Interviewer: An exposed methionine marks this site on the SpoIIAA-like protein from Leptospira, with a leucine beside it and a loop lysine farther off.

The target is: MIIFQCPTAVTEYQEDKKIVVLTQTGKNTGASLRDSLDKGVEALIQNKAVKWLSDNRNMGTHTAEDVEWVNNDWTPRAIKAGWKKWALVQPQSALSAMSEKNLVDFFATNGIEVKIFETPEEGFKWLESV

The starting minibinder is: NKYLDKLEEAVEKSLDNGDTPEEFVDKFVEVFGKVLKKMYEEKVEDYEDIIIEIYHIGEEGLKEYKDSISEEEFDKYSNQLDKGFDKLIKEYQ

Backbone model:
């Protein structure tokens, strides 16, 4: 079920799998980034879900301000909401992939199990097996 | 950091010269390419972190044009910056 949608992001909750799914296209920034991510956290809480898939294949690179907000504001709230498993479908942009590498390391040290995939299908397969 | 200093200098010089947003992006990407080559030749271990910081310097510099151009034009130049970075980074992958 789609729980947030704008030109750069779609947030879904897949009730049968208990997985929050965020698909980003282009530069998802500012209010749209915050809304797409916050709706995902609301879904984690409401459904007592712990699994998240990010499909970032067509994602552009985030701004410094957005990265700072994600790290300092959103992430603590997502962890408190019960987030445990993150399937990350890798962006095609080399610049975007570099930017995300630091986030992966950060989340791993905070107890989030993160794995990187080339396709959403592979990411879903992993999340359904854990 | 000497690599970041060069890119900050490039922003200041371009803005002081009254460059258009397109000229700003072109010049910034050109300086980035030279710095990227040097970091590769010197085998800088944290080069990826430096690349990301350089990118953010460029994006912050481009914001100086926000009040003088439309949002659509700003997005266009921001995308040109991203494409310039991706092209150069791929040369070393």
């Amino acid at each position: 079920m789609i729980i947030f949608q704008c030109p750069t992001a779609v947030t879904e909750y897949q009730e049968d799998k208990k997985i929050v799914v965020l698909t980003q296209t282009g530069k998802n920034t500012g209010a749209s980034l915050r809304d797409s991510l916050d709706k995902g956290v609301e879904a984690l809480i409401q459904n007592k879900a712990v699994k998240w898939l990010s499909d970032n294949r067509n994602m552009g690179t985030h701004t410094a301000e957005d990265v700072e907000w994600v790290n300092n504001d959103w992430t603590p709230r997502a962890i408190k909401a019960g987030w445990k498993k993150w399937a990350l479908v890798q962006p095609q942009s080399a610049l975007s992939a570099m930017s995300e590498k630091n986030l992966v390391d950060f989340f791993a040290t905070n107890g989030i199990e993160v794995k990187i995939f080339e396709t959403p299908e592979e990411g879903f397969k992993w999340l359904e097996s854990v | 950091n000497k690599y970041l200093d060069k890119l900050e200098e490039a922003v200041e010089k371009s803005l002081d010269n009254g460059d258009t947003p397109e000229e700003f992006v072109d010049k910034f990407v050109e300086v980035f390419g030279k710095v990227l080559k040097k970091m590769y030749e010197e085998k800088v271990e944290d080069y990826e972190d430096i690349i990301i910081e350089i990118y953010h310097i460029g994006e912050e510099g481009l914001k100086e044009y926000k009040d003088s151009i439309s949002e659509e034009e700003f997005d266009k130049y921001s995308n040109q910056l991203d494409k310039g970075f991706d092209k150069l980074i791929k040369e070393y992958q």

How do they meet?

Designer: Binder helices 3 and 4 cover the target's M98 and L95 and reach its K27 and the loop around T61. Every structure and outcome here is computed, with binding judged from a modeled interface rather than measured.

Interviewer: Round one changes the binder from I to V at position 52 and F to Y at position 85. I52, on helix 3, rests against target M98 and S99; F85, on helix 4, meets L95. What happens?

Designer: The pair scores far below the start, which remains the running best. No reliable bound arrangement emerges. Tyrosine's hydroxyl may sit poorly against the nonpolar leucine, but neither substitution is tested alone.

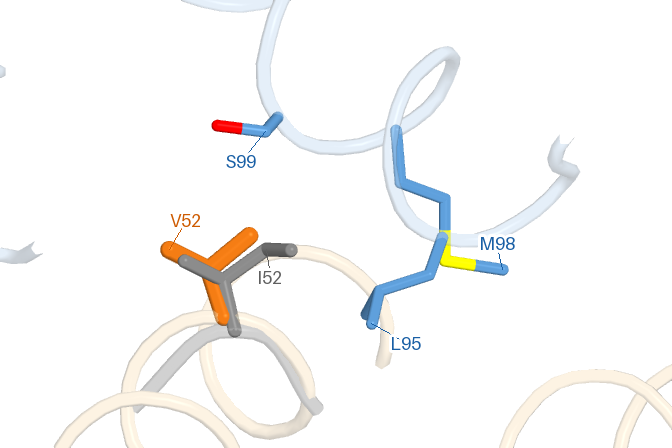
I to V at position 52, overlaid on the earlier pose, with the old side chain gray, the new orange, and target L95, M98 and S99 blue. These views use one predicted model apiece and draw its polar contacts as dashes; the text goes by what most predictions agree on, which may be fewer bonds.

Interviewer: Next come E to Q at position 59 and D to E at position 82. E59, on helix 3, has no steady partner, while D82, on helix 4, forms a salt bridge with target K27.

Designer: Predicted binding is stronger, and both carry forward. E82 hydrogen-bonds to target T61, including its backbone. Q59 grazes K27, while binder Y55 loses its hydrogen bond to that lysine. Glutamate's extra carbon probably brings the T61 loop within reach.

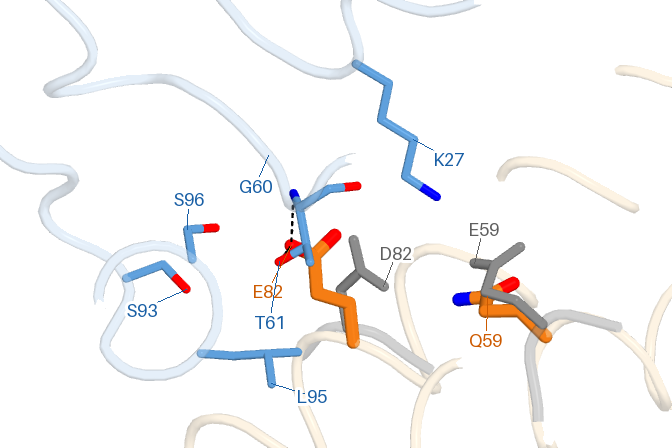
D to E at position 82 and E to Q at position 59, near target K27 and T61.

Interviewer: What about S to D at position 78 and E to L at position 82? These helix 4 residues hydrogen-bond to target K27 and T61, respectively.

Designer: That scores below the running best. D78 makes a salt bridge with K27 and L82 leans on target L95, but these apparently cannot replace the bonds to T61, which leucine's side chain cannot form.

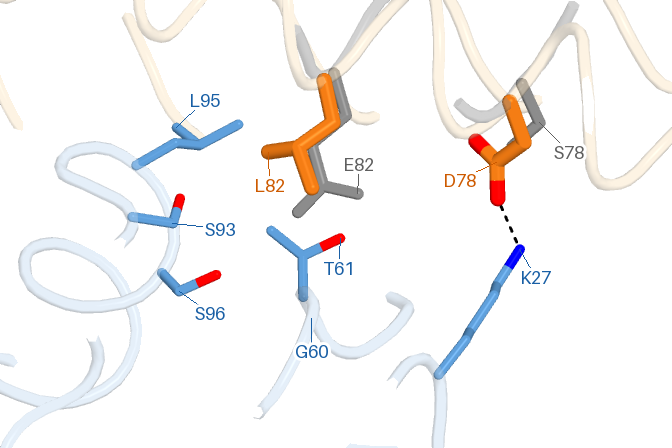
E to L at position 82 and S to D at position 78, near target K27, T61 and L95.

Interviewer: On helix 3, take E to F at position 48 and H to I at position 56. E48 touches target M98 and pairs with K101; H56 lies against target T63 and A64.

Designer: The predicted effect is strongly negative. The binder cannot be placed with confidence, so the new contacts are unknown. Losing a charge pair, or putting a branched hydrocarbon beside a polar loop, could be responsible.

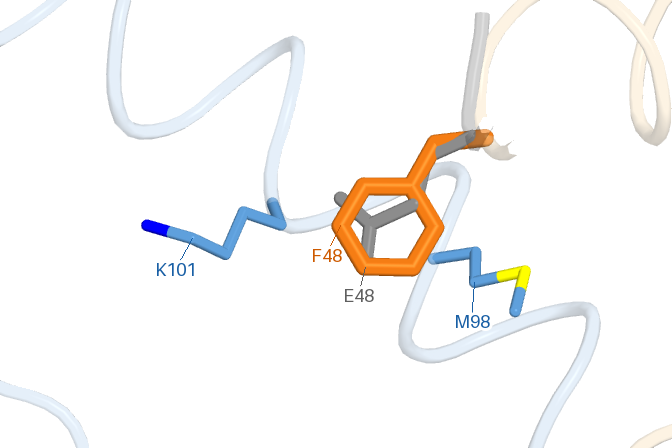
E to F at position 48, beside target M98 and K101.

Interviewer: And E to F at position 82 with D to Y at position 86? E82 bonds to target T61. D86, a turn along helix 4, hydrogen-bonds to target S93 and the backbone of A94 and L95.

Designer: This is predicted to be severely damaging, and no dependable pose results. A small carboxylate suits the exposed backbone amides where a helix begins, as the target's does here. Bulky rings probably disrupt both polar attachments.

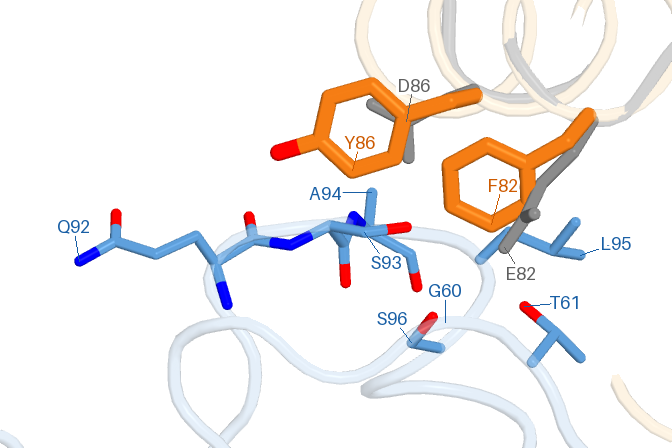
E to F at position 82 and D to Y at position 86, overlaid on the earlier pose near target T61 and S93.

Interviewer: Round six has D to N at position 46, a loop residue without steady target contact, and Q to D at position 59, where glutamine grazes target K27.

Designer: It scores above the running best and replaces it. D59 forms a salt bridge with K27, binder Y55 regains its bond to that lysine, and binder I89 picks up target A94. N46 still has no partner, so the new charge pair is the likelier explanation.

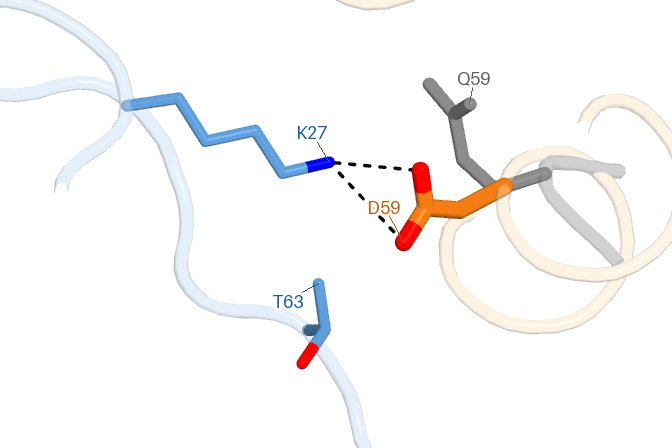
Q to D at position 59, with target K27 and T63.

Interviewer: Now H to L at position 56 and E to N at position 60. H56 touches target T63 and A64 and hydrogen-bonds to the H62 backbone; E60 has no lasting contact.

Designer: Predicted binding is much weaker, and the binder's placement is uncertain. Leucine cannot reproduce histidine's hydrogen bond, a plausible cause, though position 60 may contribute.

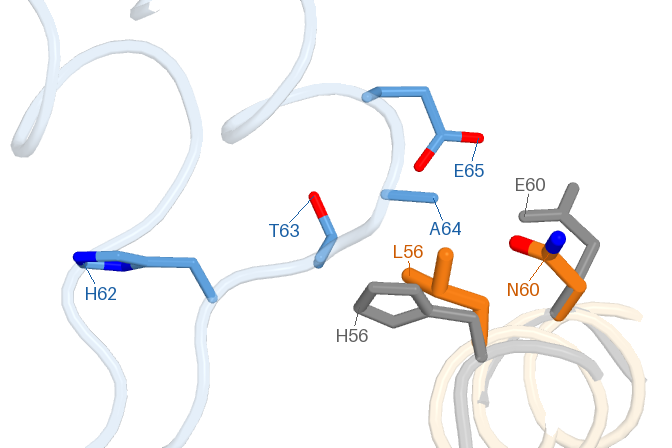
H to L at position 56 and E to N at position 60, overlaid on the earlier pose near target H62, T63 and A64.

Interviewer: What of H to A at position 56, against that same loop, with K to R at position 90, where the helix 4 lysine touches target A94?

Designer: It scores far below the running best. A56 only brushes target A64, and binder F85 loses L95, although R90 bonds to the backbone of target Q92. Every variant lacking H56 fares badly, suggesting its ring matters, though each carries a second substitution.

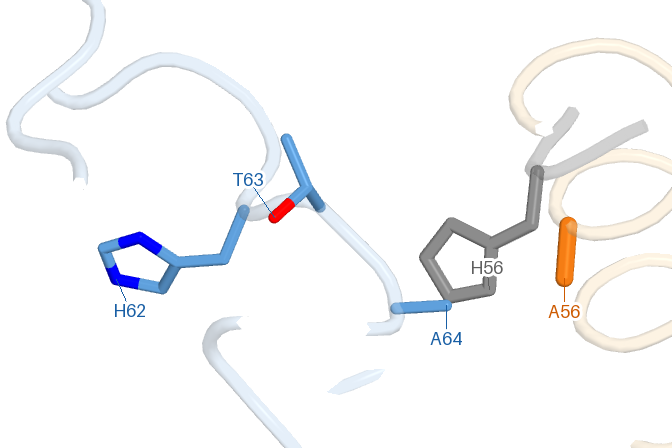
H to A at position 56, facing target H62, T63 and A64.

Interviewer: Next, on helix 3, are D to M at position 59 and K to E at position 63. D59 pairs with target K27, and K63 skims target E65.

Designer: The predicted effect is negative. M59 hardly reaches K27, and E63 finds no partner. Binder E82 takes up a salt bridge with K27, while H56 loses its backbone bond. Removing the charge at 59 seems to rearrange the polar contacts unfavorably.

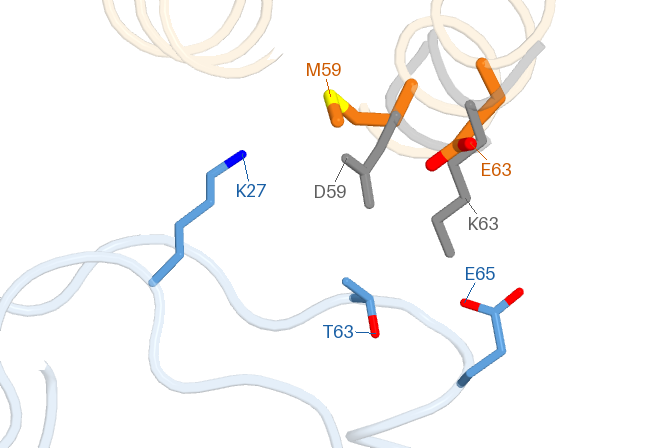
D to M at position 59 and K to E at position 63, near target K27 and E65.

Interviewer: How about D to Y at position 49 and I to Y at position 89? D49, on helix 3, hydrogen-bonds to target N102; I89, on helix 4, nestles among target A94, L95 and M98.

Designer: Together they are predicted to be very damaging. With no trustworthy pose, I can only infer that tyrosine may be too large for isoleucine's space, or that the bond to N102 is missed.

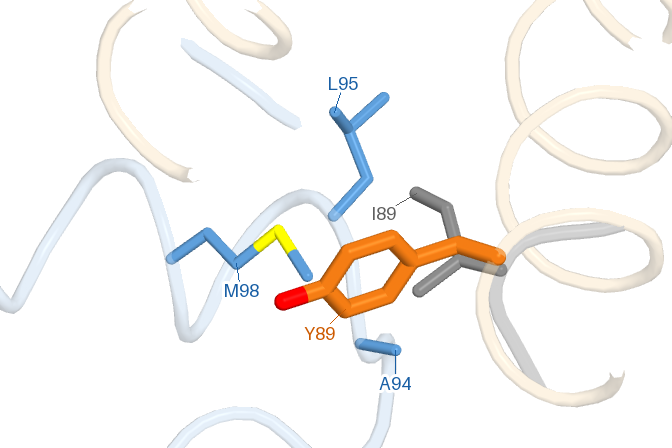
I to Y at position 89, overlaid on the earlier pose beside target A94, L95 and M98.

Interviewer: Round eleven combines Y to I at position 47 with I to V at position 52. Y47, on helix 3, has no steady target contact; I52 meets target M98 and S99.

Designer: This is predicted to be advantageous and becomes the running best. V52 keeps the same partners, I47 has none, and binder I89 loses A94, so the contacts don't explain the gain. It does cast suspicion on Y85 in round one.

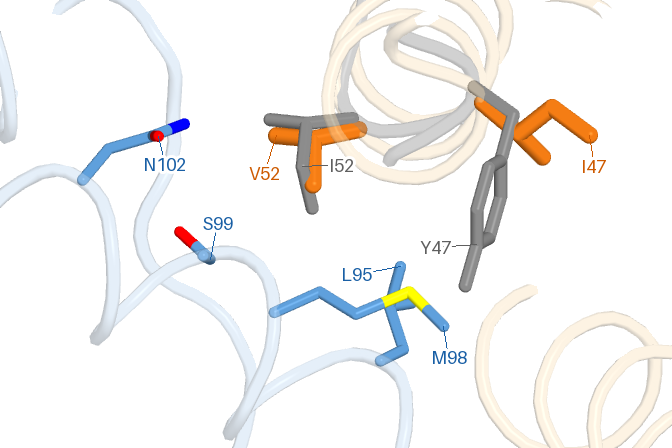
I to V at position 52 and Y to I at position 47, with target M98 and S99.

Interviewer: Then E to Q at position 48 and V to I at position 52? Both old residues touch target M98, and valine also meets S99.

Designer: Predicted binding is weaker, although the partners are unchanged. Valine may fit better, or the charge at 48 may help near target K101; this pair cannot separate those ideas.

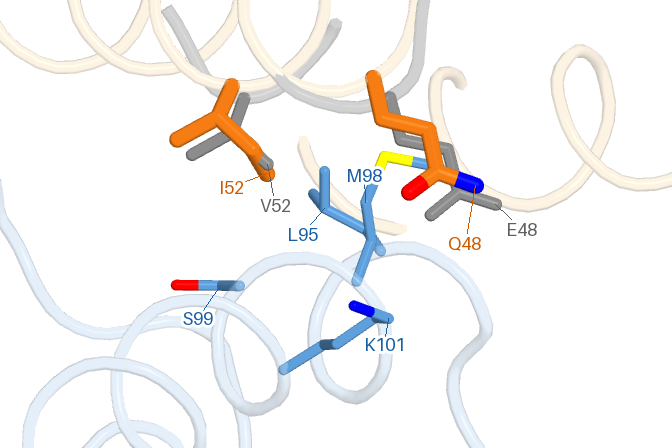
V to I at position 52 and E to Q at position 48, near target M98, S99 and K101.

Interviewer: Suppose the acids swap: D to E at position 59 and E to D at position 82. D59 pairs with target K27; E82 lies against target G60 and bonds to T61.

Designer: The swap scores far below the running best. E59 settles against target T63, and D82 pairs with K27 instead of holding the loop. Net charge is unchanged, so side-chain length probably decides which partner each acid reaches.

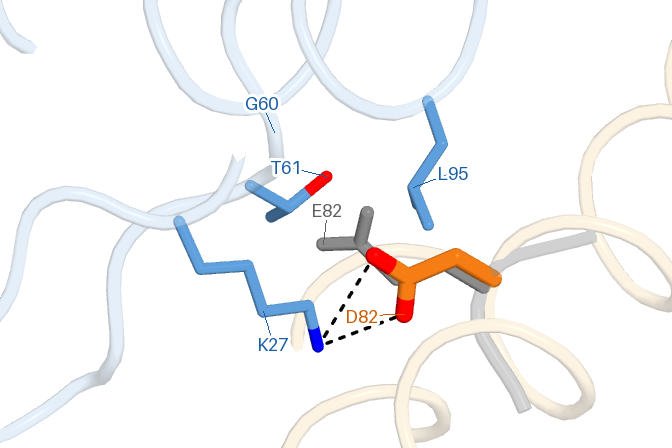
E to D at position 82, with target K27, G60 and T61.

Interviewer: What about I to E at position 51 and D to I at position 59? I51, on helix 3, rests on target M98, and D59 has its K27 salt bridge.

Designer: The predicted effect is sharply negative. E51 still meets M98, but I59 has no steady contact. Binder E82 shifts toward target K27 and S96, losing its packing against G60 and T61, and H56's backbone bond disappears. A charge against methionine and the missing acid at 59 could both cost.

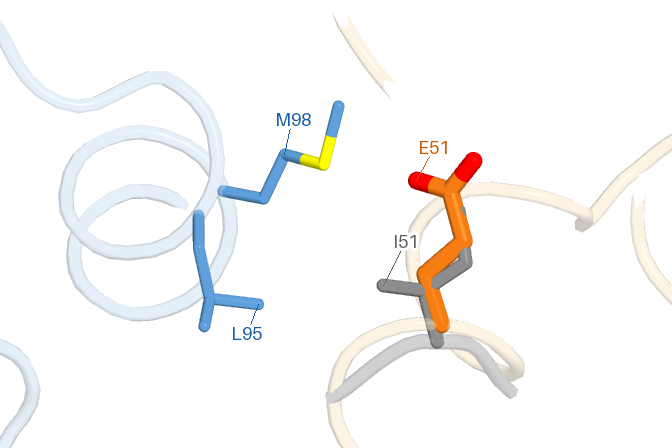
I to E at position 51, beside target L95 and M98.

Interviewer: Consider E to G at position 48 and I to V at position 51, both at residues touching target M98.

Designer: That is predicted to be damaging. V51 keeps its contact and binder I89 regains A94, but G48 scarcely reaches M98. The methionine is probably less well covered, and glycine may also loosen the helix.

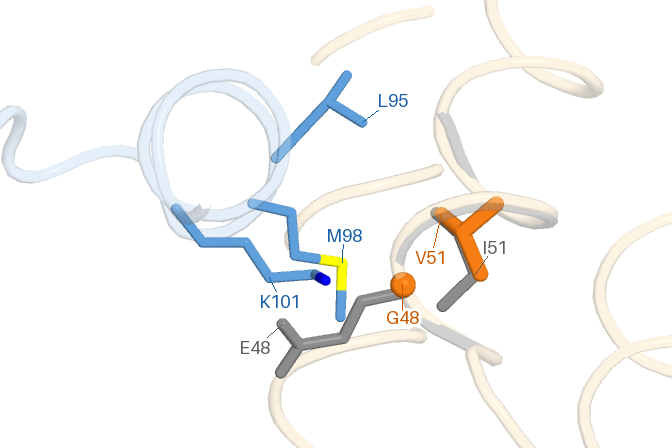
I to V at position 51 and E to G at position 48, around target M98.

Interviewer: Next are E to D at position 82 and I to L at position 89. E82 holds target G60 and T61; I89 touches target L95 and M98.

Designer: The variant scores below the running best. L89 keeps those partners and adds A94, but D82 turns to K27, and binder H56 slips off target T63. Again, aspartate seems too short to hold the loop.

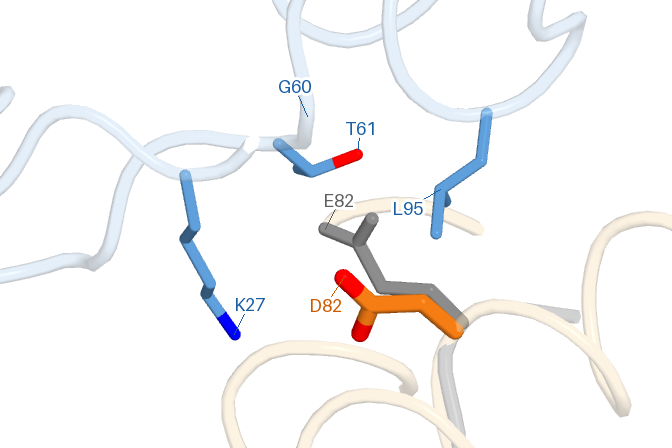
E to D at position 82, near target K27, T61 and L95.

Interviewer: And E to A at position 60 with K to E at position 63? E60 lacks a steady partner, while K63 brushes target T63 and E65.

Designer: They are predicted to be tolerated, scoring about level with the running best, which stays. Neither new residue makes steady contact, so these positions appear peripheral.

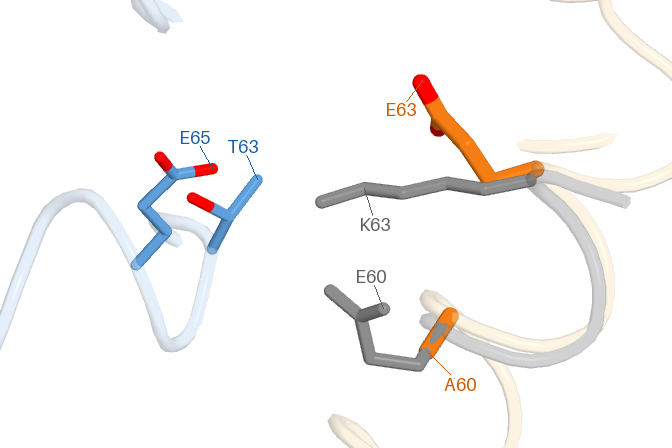
K to E at position 63 and E to A at position 60, near target T63 and E65.

Interviewer: Which design comes out best overall?

Designer: The one from round eleven, which scores far above the start and has a confidently modeled interface. It carries N46, I47, V52, D59 and E82.

Its sequence is: NKYLDKLEEAVEKSLDNGDTPEEFVDKFVEVFGKVLKKMYEEKVENIEDIIVEIYHIGDEGLKEYKDSISEEEFDKYSNQLEKGFDKLIKEYQ

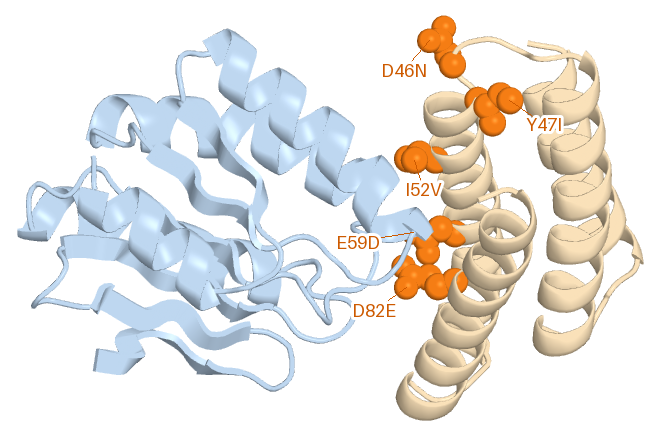
The final complex, with the target pale blue, the binder pale orange, and side chains that differ from the start as orange spheres.

Interviewer: So what does this target want from a binder?

Designer: The predictions favor close nonpolar cover over target L95 and M98, supplied by binder I51, V52, Y55, F85 and I89, with E48 alongside. Around that patch they favor precisely sized polar residues: D59 and Y55's hydroxyl for target K27, the longer E82 for T61, H56 for the H62 backbone, and D86 for S93 and the helix start beyond it.

Because substitutions come in pairs, individual roles remain inferences. Still, the predictions argue against new bulky rings at the interface, charge at 51, glycine at 48, replacing H56, and removing or exchanging the acids at 59 and 82.